Designing a minibinder for a Bacteroidota carrier domain

An isoleucine on a short helix is the landmark of this binding site, a greasy side chain with an arginine on one side and a glutamate on the other. It belongs to our target, a carrier domain-containing protein from Bacteroidota, and we approach it with a 92-residue minibinder. Every structure and outcome here is a model's prediction, untested at the bench.

Target sequence: MKNQIIEQIRENLLEIIPELEGKIISNDEKLSDIGANSIDRAELIALTLEQLEKEIPRIELAGAQTINELAELIAEK

Starting binder: SVSEEAIDLLAKYLFEIAENAKDEKKLNKAVKKFEKVLSEIESPTLKDDLLLLAVLLAADKNSVERGVTEAGIKEQVLRAIGRAEREAAANQ

Here is the predicted structure of the unmutated complex.
Amino acid sequence: MKNQIIEQIRENLLEIIPELEGKIISNDEKLSDIGANSIDRAELIALTLEQLEKEIPRIELAGAQTINELAELIAEK
Amino acid sequence: SVSEEAIDLLAKYLFEIAENAKDEKKLNKAVKKFEKVLSEIESPTLKDDLLLLAVLLAADKNSVERGVTEAGIKEQVLRAIGRAEREAAANQ
């Protein structure tokens, strides 16, 4: 479950920020340090929830700073 | 540091964004009120986290219908402030 969510987030991140292709990205690295601004992070949340068919209010995921944190919050809900 | 008045205004205007996400004119007015308060915040990290809250609420047209409240938004504002404060302390 969480591993599938992590892979979906990683795929979506590359779609939103194509410049990341080929770079090594840690699941514990801050999304802001990776280069995701607030609009990118909002798009990541929206796209990931749509693909997973989850109806979590998006604001409940706002606290996630890393890929791992976002995946954990989504899995908990 | 962020004053209690600013925290209350942020929560109020973010909730107005959520309430009016389907009404472009009212949404734009709420966003401008939010941006005015945001402009007085000095921490770039905190500003980015608060902007994320606004973008998520503006784009998620069903937040209020799914139970998002002003009190819940205030909790998110306080969590963002706490993260920014911990990060500032760790960098000293």

That isoleucine is the target's I59. The binder's third helix lies across it and across the target helix bearing S38, R41 and A42, while the binder's next loop and fourth helix add contacts around the edge. Each variant is made from the running best, initially the starting design, and compared with it. Mutations are always in the binder.

Variant 1. E5K changes a first-helix residue with no steady target contact, and L56I changes a central leucine that touches the target's A42, I45, R58, I59 and A62. If you make both mutations, predicted binding stays about where it was. K5 remains off the interface, but the binder docks differently, with I56 against the target's S38 and A42. The new arrangement seems to offer no advantage, so the starting design stays.

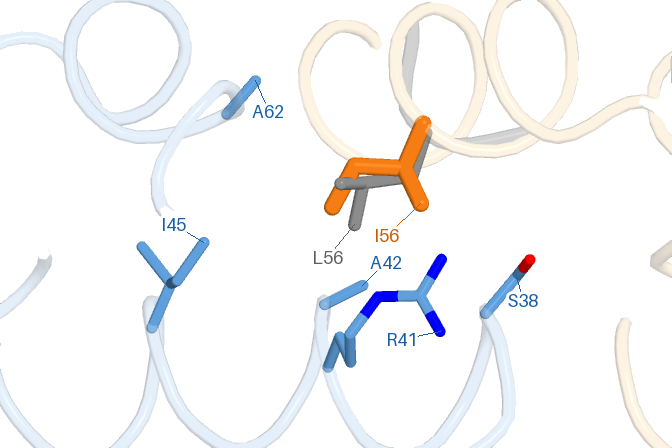
L56I near the target's S38, A42 and I45, with the old binder laid onto the new pose; the old side chain is gray, the new one orange and the target's residues blue. Here and below, any dashes link polar atoms that lie close in one sampled model; the text counts only contacts that most of the models share.

Variant 2. L57F enlarges a leucine resting on the target's I59, and D60S shortens a loop aspartate that lies against the target's R58 and hydrogen-bonds to its backbone. Adding the pair is expected to make binding much weaker. The binder shifts, bringing F57 to the target's S38 and I39 and letting S60 hydrogen-bond to S38. These contacts probably make a poor substitute for the original hold.

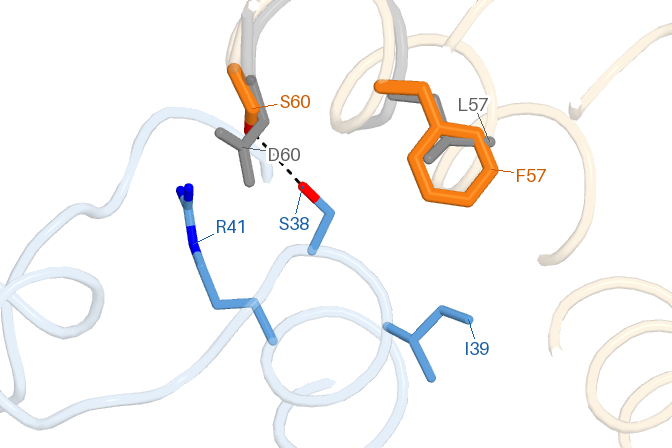
L57F and D60S beside the target's S38, I39 and R41, with the old binder laid onto the new pose.

Variant 3. D60N neutralizes that same aspartate, and R66A trims an arginine lying along the target's E55 and P57. Relative to the running best, the pair is predicted to weaken the association greatly. In a changed pose, N60 only grazes the target's S38, and the backbone of A66 hydrogen-bonds to its N37. The two lost charges may have helped position the loop, as each faced an oppositely charged target residue.

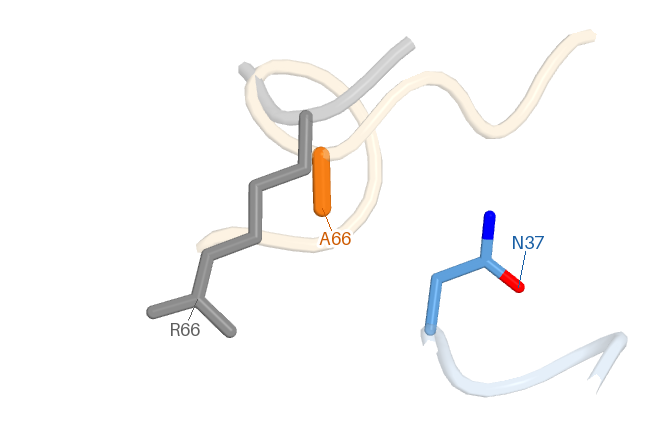
R66A near the target's N37, with the old binder laid onto the new pose.

Variant 4. L56D and L57E put acids in place of the central leucine and its neighbor, both of which touch the target's I59. If they are engineered into this binder, the target is expected to find it a far looser partner. No reliable docking emerges. Burying carboxylates against hydrocarbon strips them of water with little in return, which is the likely trouble.

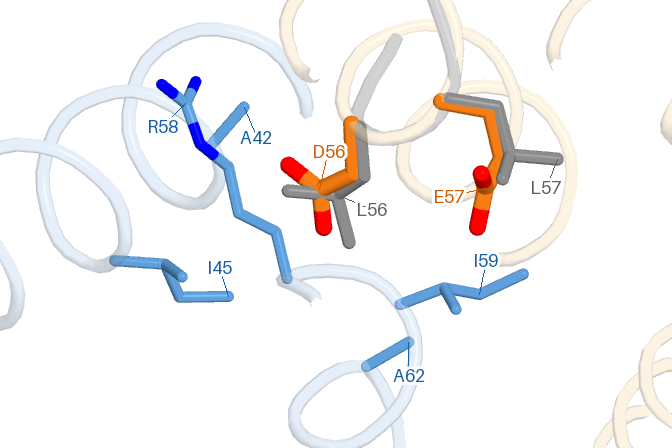
L56D and L57E, laid onto the earlier pose, facing the target's A42, I45, R58, I59 and A62.

Variant 5. V68L lengthens a loop valine nestled against the target's P57 and I59, and R83K replaces a fourth-helix arginine touching its Q65. This variant is predicted to leave the binder much less able to bind. K83 keeps that contact and adds a hydrogen bond to the target's G63 backbone and a salt bridge to its E69. However, L68 hardly reaches I59, and the binder's L56 loses it, while D48 and D60 also give up contacts. Polar gains at the rim apparently cannot pay for a loosened center.

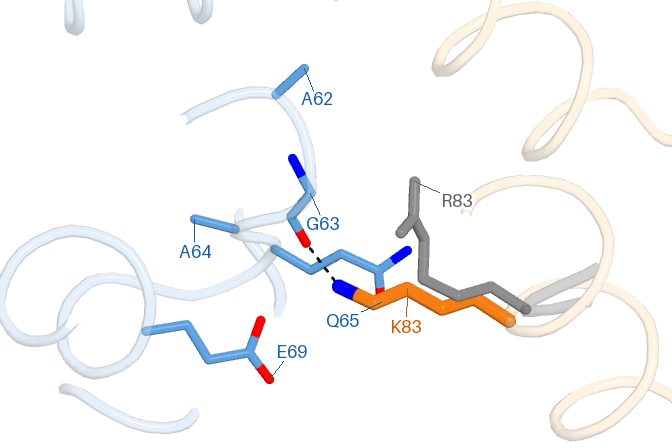
R83K beside the target's G63, Q65 and E69.

Variant 6. L53F puts a ring on another leucine touching the target's I59, and R66N shortens the arginine beside its E55 and P57. The variant is expected to bind far more weakly than the running best. The binder settles differently, with F53 on the target's I39 and A42 and the N66 backbone bonded to its N37. That bond also appeared with R66A, suggesting that the long arginine helps hold the original pose.

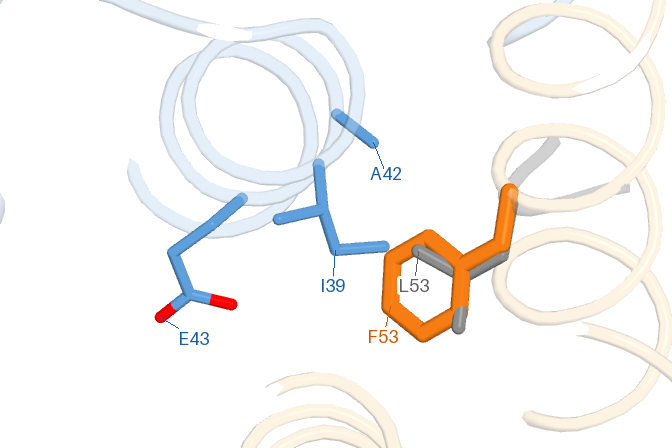
L53F near the target's I39, A42 and E43, with the old binder laid onto the new pose.

Variant 7. D60R reverses the charge next to the target's R58, and V68I adds a carbon to the valine on its P57 and I59. If you make these mutations, predicted binding drops sharply. The model finds no convincing placement for the binder. An arginine facing R58 could be repelled, and the isoleucine may crowd a snug spot.

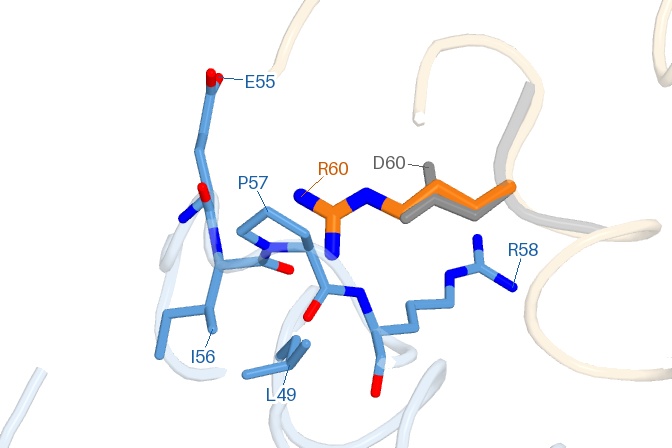
D60R, laid onto the earlier pose, near the target's E55, P57 and R58.

Variant 8. L52E charges a leucine touching the target's S38, R41, A42 and A62, and L57M swaps a leucine on its I59 for a more flexible chain. Adding both is expected to weaken binding considerably. E52 forms a salt bridge with R41, as does the binder's D48, and M57 still meets I59. But position 52 leaves both target alanines, L56 comes off I59, and D60 loses its hydrogen bond to R58. The added charge pairs seem to come at the cost of hydrophobic packing.

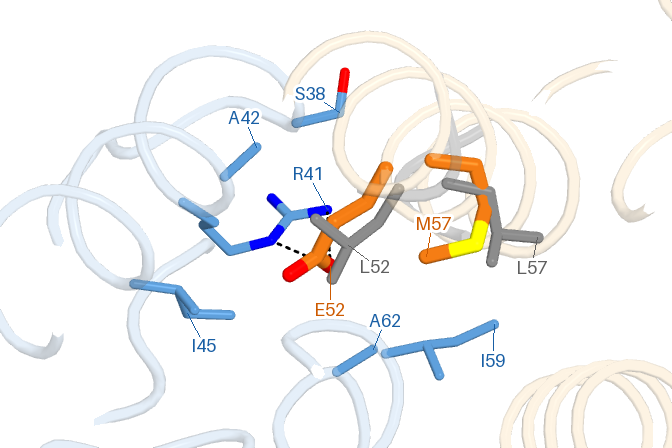
L52E and L57M among the target's S38, R41, A42, I59 and A62.

Variant 9. D49Q removes the charge that pairs with the target's R41, and L56M replaces the central leucine. Relative to the running best, the computed association is far weaker. The binder is repositioned: Q49 lies against the target's R58, while M56 touches R41 and A42 and makes a backbone hydrogen bond to S38. Either the missing salt bridge or the reshaped anchor could explain the move.

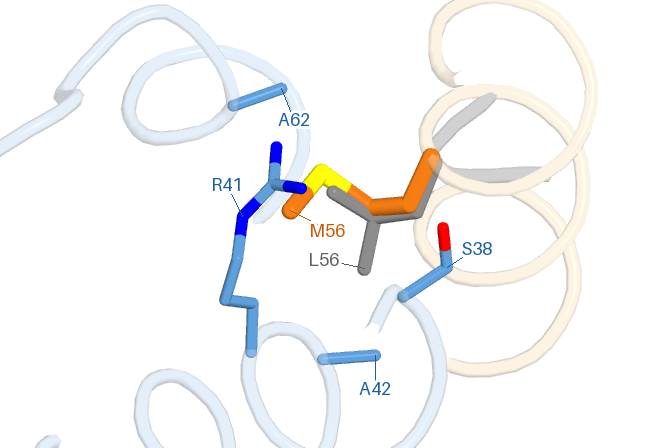
L56M near the target's S38, R41 and A42, with the old binder laid onto the new pose.

Variant 10. L51Y enlarges a leucine touching the target's S38, and V68A shrinks the valine on its P57 and I59. With these built in, the target is predicted to find the binder a much looser partner. The docking is too uncertain to read contacts from. Larger and smaller residues have now both fared poorly at position 68, hinting that valine is the size that fits, though each came with a second mutation.

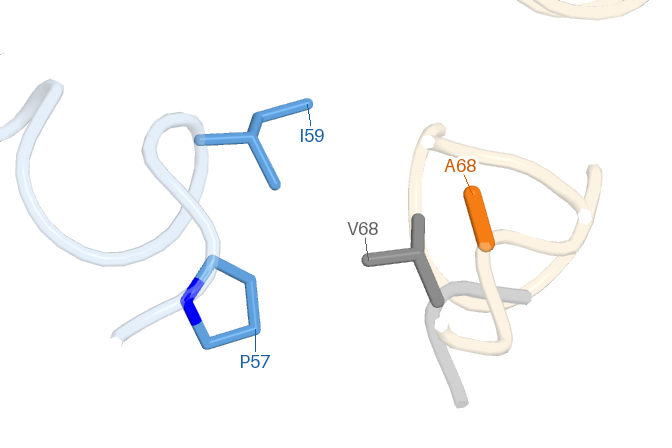
V68A with the target's P57 and I59.

Variant 11. R83K again replaces the arginine on the target's Q65, this time with E87A, which removes the acid paired with its K30. The variant is predicted to be far less able to bind. A87 has no lasting contact, and K83 still touches Q65 but sits near the target's like-charged R41. The binder's R66 also slips off the target's E55. Losing an attraction while gaining a repulsion plausibly accounts for the decline.

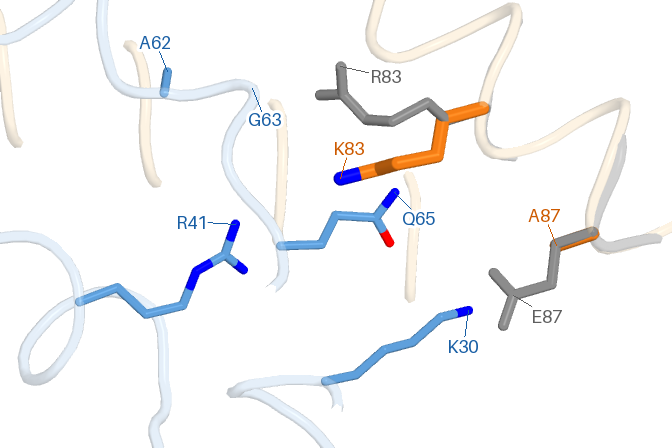
R83K and E87A with the target's K30, R41 and Q65.

Variant 12. L56D puts an acid at the central leucine, and L57F puts a ring at its neighbor on the target's I59. This variant is predicted to show much weaker binding than the running best. As in variant 4, no dependable pose appears. Keeping position 57 hydrophobic brings no rescue, which points to the shared aspartate, although L57F may carry its own cost.

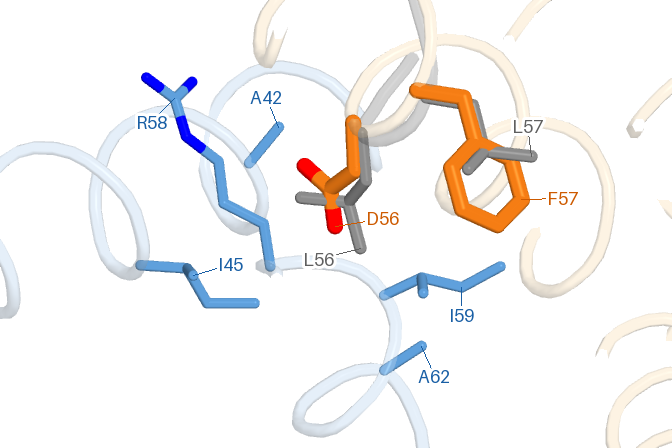
L56D and L57F, laid onto the earlier pose, facing the target's A42, I45, R58, I59 and A62.

Variant 13. L52M alters the leucine spanning the target's S38, R41, A42 and A62, and D60F replaces the aspartate bonded to its R58. If you make both changes, modelled binding falls steeply. The binder has no well-defined position on the target. Methionine is the milder swap, so suspicion falls on phenylalanine, whose side chain offers neither charge nor a conventional hydrogen bond.

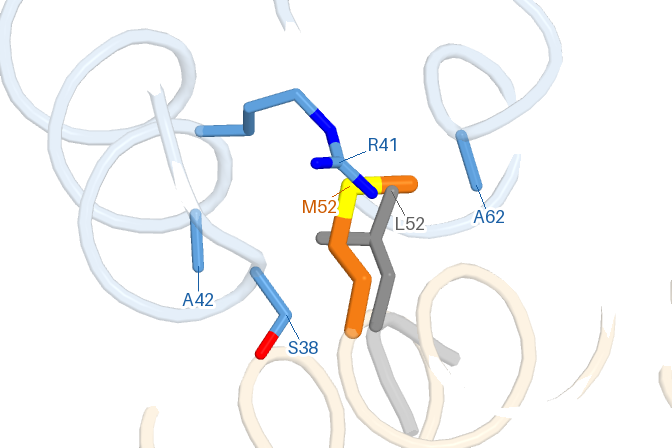
L52M with the target's S38, R41, A42 and A62.

Variant 14. V55F enlarges a third-helix valine touching the target's A42, and R79A trims a fourth-helix arginine with no steady contact. Adding them is expected to make binding tighter, and this variant becomes the running best. F55 reaches the target's S38 and I39, the binder's L52 lets go of S38, and A79 stays clear of the target. The ring probably helps by covering hydrophobic I39 without dislodging the binder, though an indirect contribution from R79A cannot be excluded.

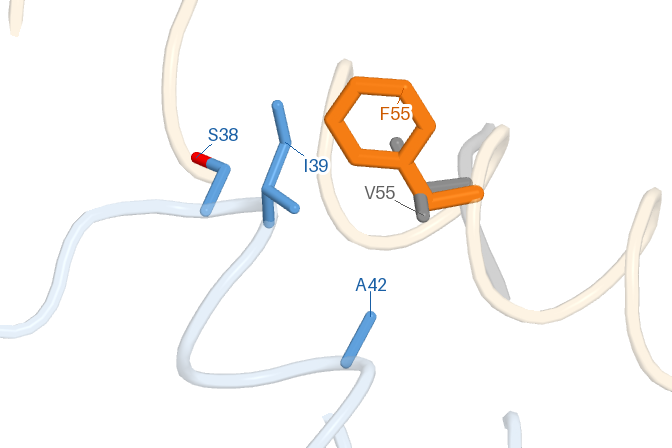
V55F beside the target's S38, I39 and A42.

Variant 15. With V55F and R79A carried forward, L52I reshapes the leucine now touching the target's R41, A42 and A62, and D60L replaces the aspartate at its R58. Relative to the new running best, the association is predicted to be far weaker. No trustworthy pose results. Leucine approximates aspartate's shape, so the loss of polar chemistry may matter, as may isoleucine's branch close to the helix backbone.

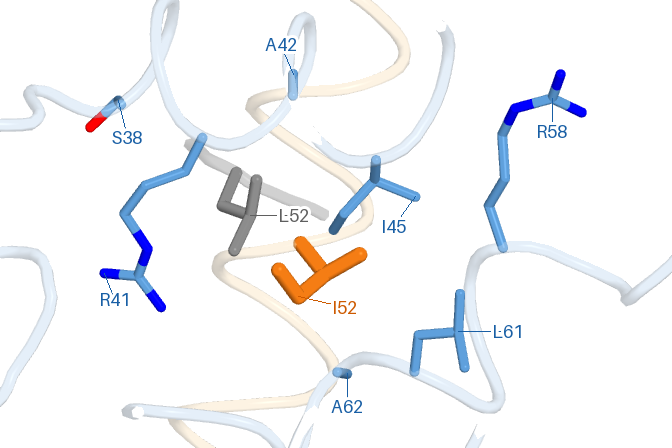
L52I with the target's R41, A42 and A62.

Variant 16. Q76N shortens a glutamine touching the target's I59, and R83I replaces the arginine on its Q65. If both are engineered in, the target is expected to find the binder a looser partner. The new residues keep those contacts, and the binder's R66 gains a salt bridge with the target's E55, but the D48 backbone loses its hydrogen bond to the target's S38. A small shift may be responsible; the contacts give no clear answer.

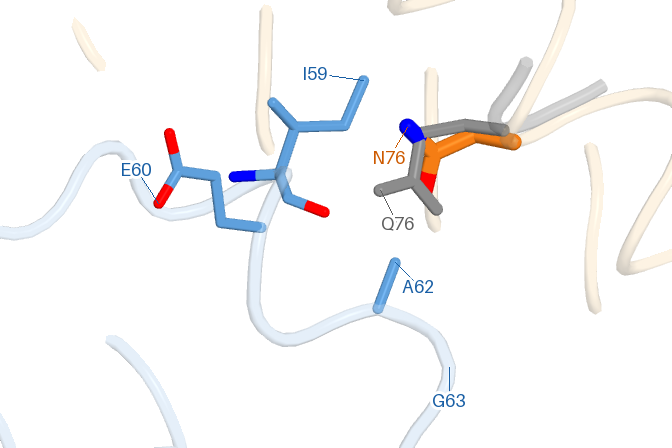
Q76N near the target's I59, E60 and G63.

Variant 17. L52N makes the leucine over the target's R41, A42 and A62 polar, and L53A cuts back a leucine on its I59. The variant is predicted to leave the binder less able to bind. N52 touches S38 and hydrogen-bonds to the A42 backbone, while A53 only brushes I59 and the binder's Q76 leaves it. The binder's D48 takes over the R41 salt bridge from D49 but loses its bond to S38, which L51 now touches. Thinner hydrophobic coverage is the likely cost.

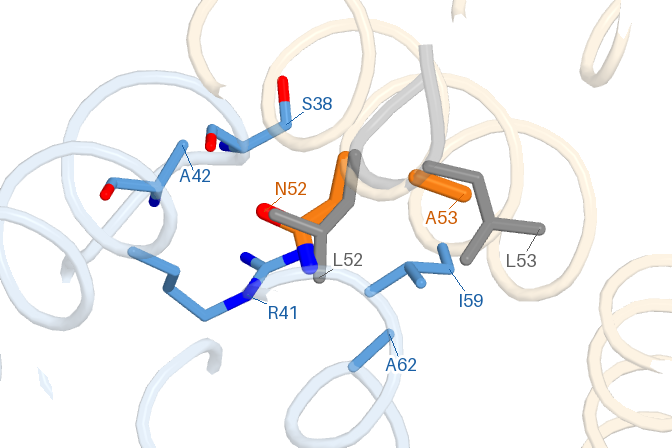
L52N and L53A among the target's S38, R41, A42, I59 and A62.

Variant 18. L52I again replaces the leucine on the target's R41, A42 and A62, joined by A59E at a binder alanine that just brushes the target's R58. The variant is expected to bind much more weakly than the running best. In a different pose, I52 meets the target's I45, R58 and A62, and E59 pairs with its R41. The new salt bridge may favor an arrangement that fits less well overall.

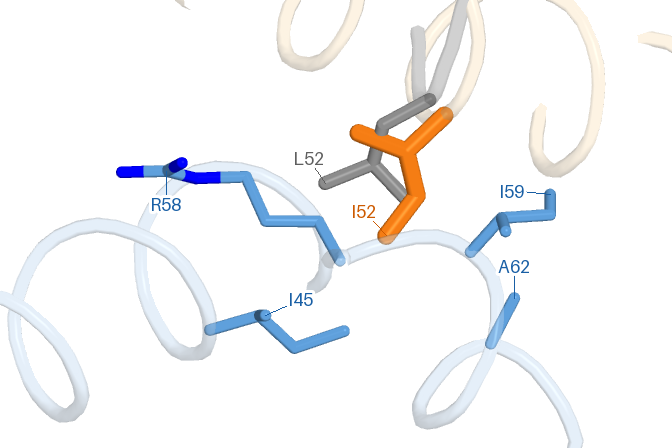
L52I near the target's I45, R58 and A62, with the old binder laid onto the new pose.

Variant 19. P44E replaces a third-helix proline with no steady target contact, and A59G removes the methyl group that brushes the target's R58. If you make these mutations, predicted binding goes up, and the variant becomes the running best. E44 stays off the interface, but the G59 backbone hydrogen-bonds to R58, and the binder's R66 gains a salt bridge with the target's E55. Glycine may let the end of the helix approach more closely, though P44E could also contribute.

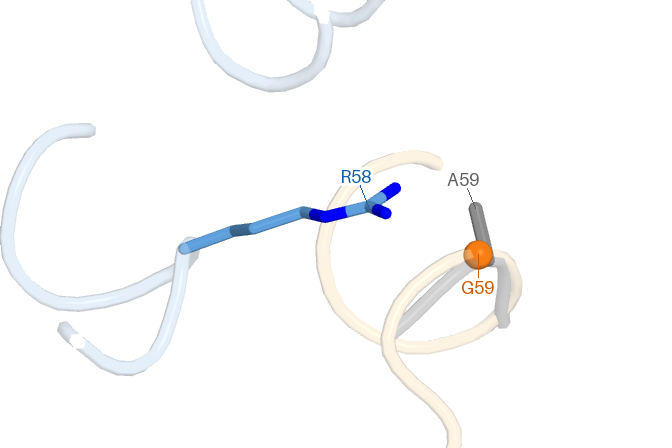
A59G beside the target's R58.

The best design overall is variant 19, which carries P44E, V55F, A59G and R79A. It is predicted to bind far better than the starting design, with a confidently modelled interface.

Final binder: SVSEEAIDLLAKYLFEIAENAKDEKKLNKAVKKFEKVLSEIESETLKDDLLLLAFLLAGDKNSVERGVTEAGIKEQVLAAIGRAEREAAANQ

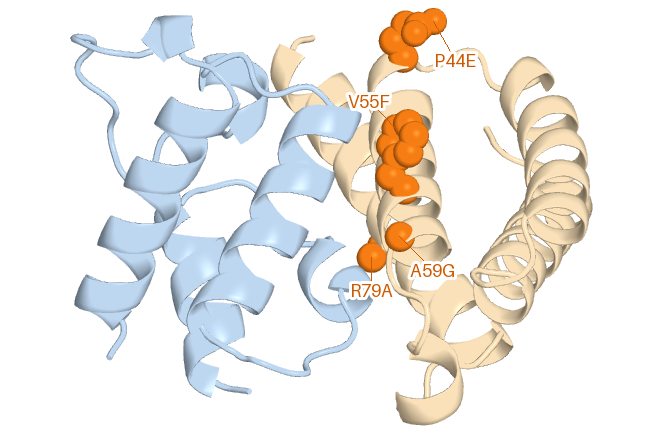
The final complex, with the target in pale blue, the binder in pale orange and the side chains that differ from the start as orange spheres.

So what does this target want? Mutations came in pairs, so lessons about single positions are inferences, but the predictions favor a hydrophobic center. The binder's L56 spans the target's A42, I45, R58, I59 and A62, with L52 beside it on R41, A42 and A62. The binder's L53, L57, V68 and Q76 close around the target's I59, and an aromatic ring at binder position 55 extends the coverage to S38 and I39.

Around that center, the predictions favor matched polar partners: binder acids at 49, 60 and 87 for the target's R41, R58 and K30, and arginines at 66 and 83 for its E55 and Q65. The binder's backbone helps too, reaching the target's S38 from D48 and its R58 from a glycine at 59.

The predictions argue against acids at binder positions 52, 56 and 57, against resizing V68, and against replacing D60, since every variant that did so fared far worse. Even mild swaps in the center can accompany a new pose, and an extra salt bridge seems a poor bargain when the packing around the target's I59 is lost.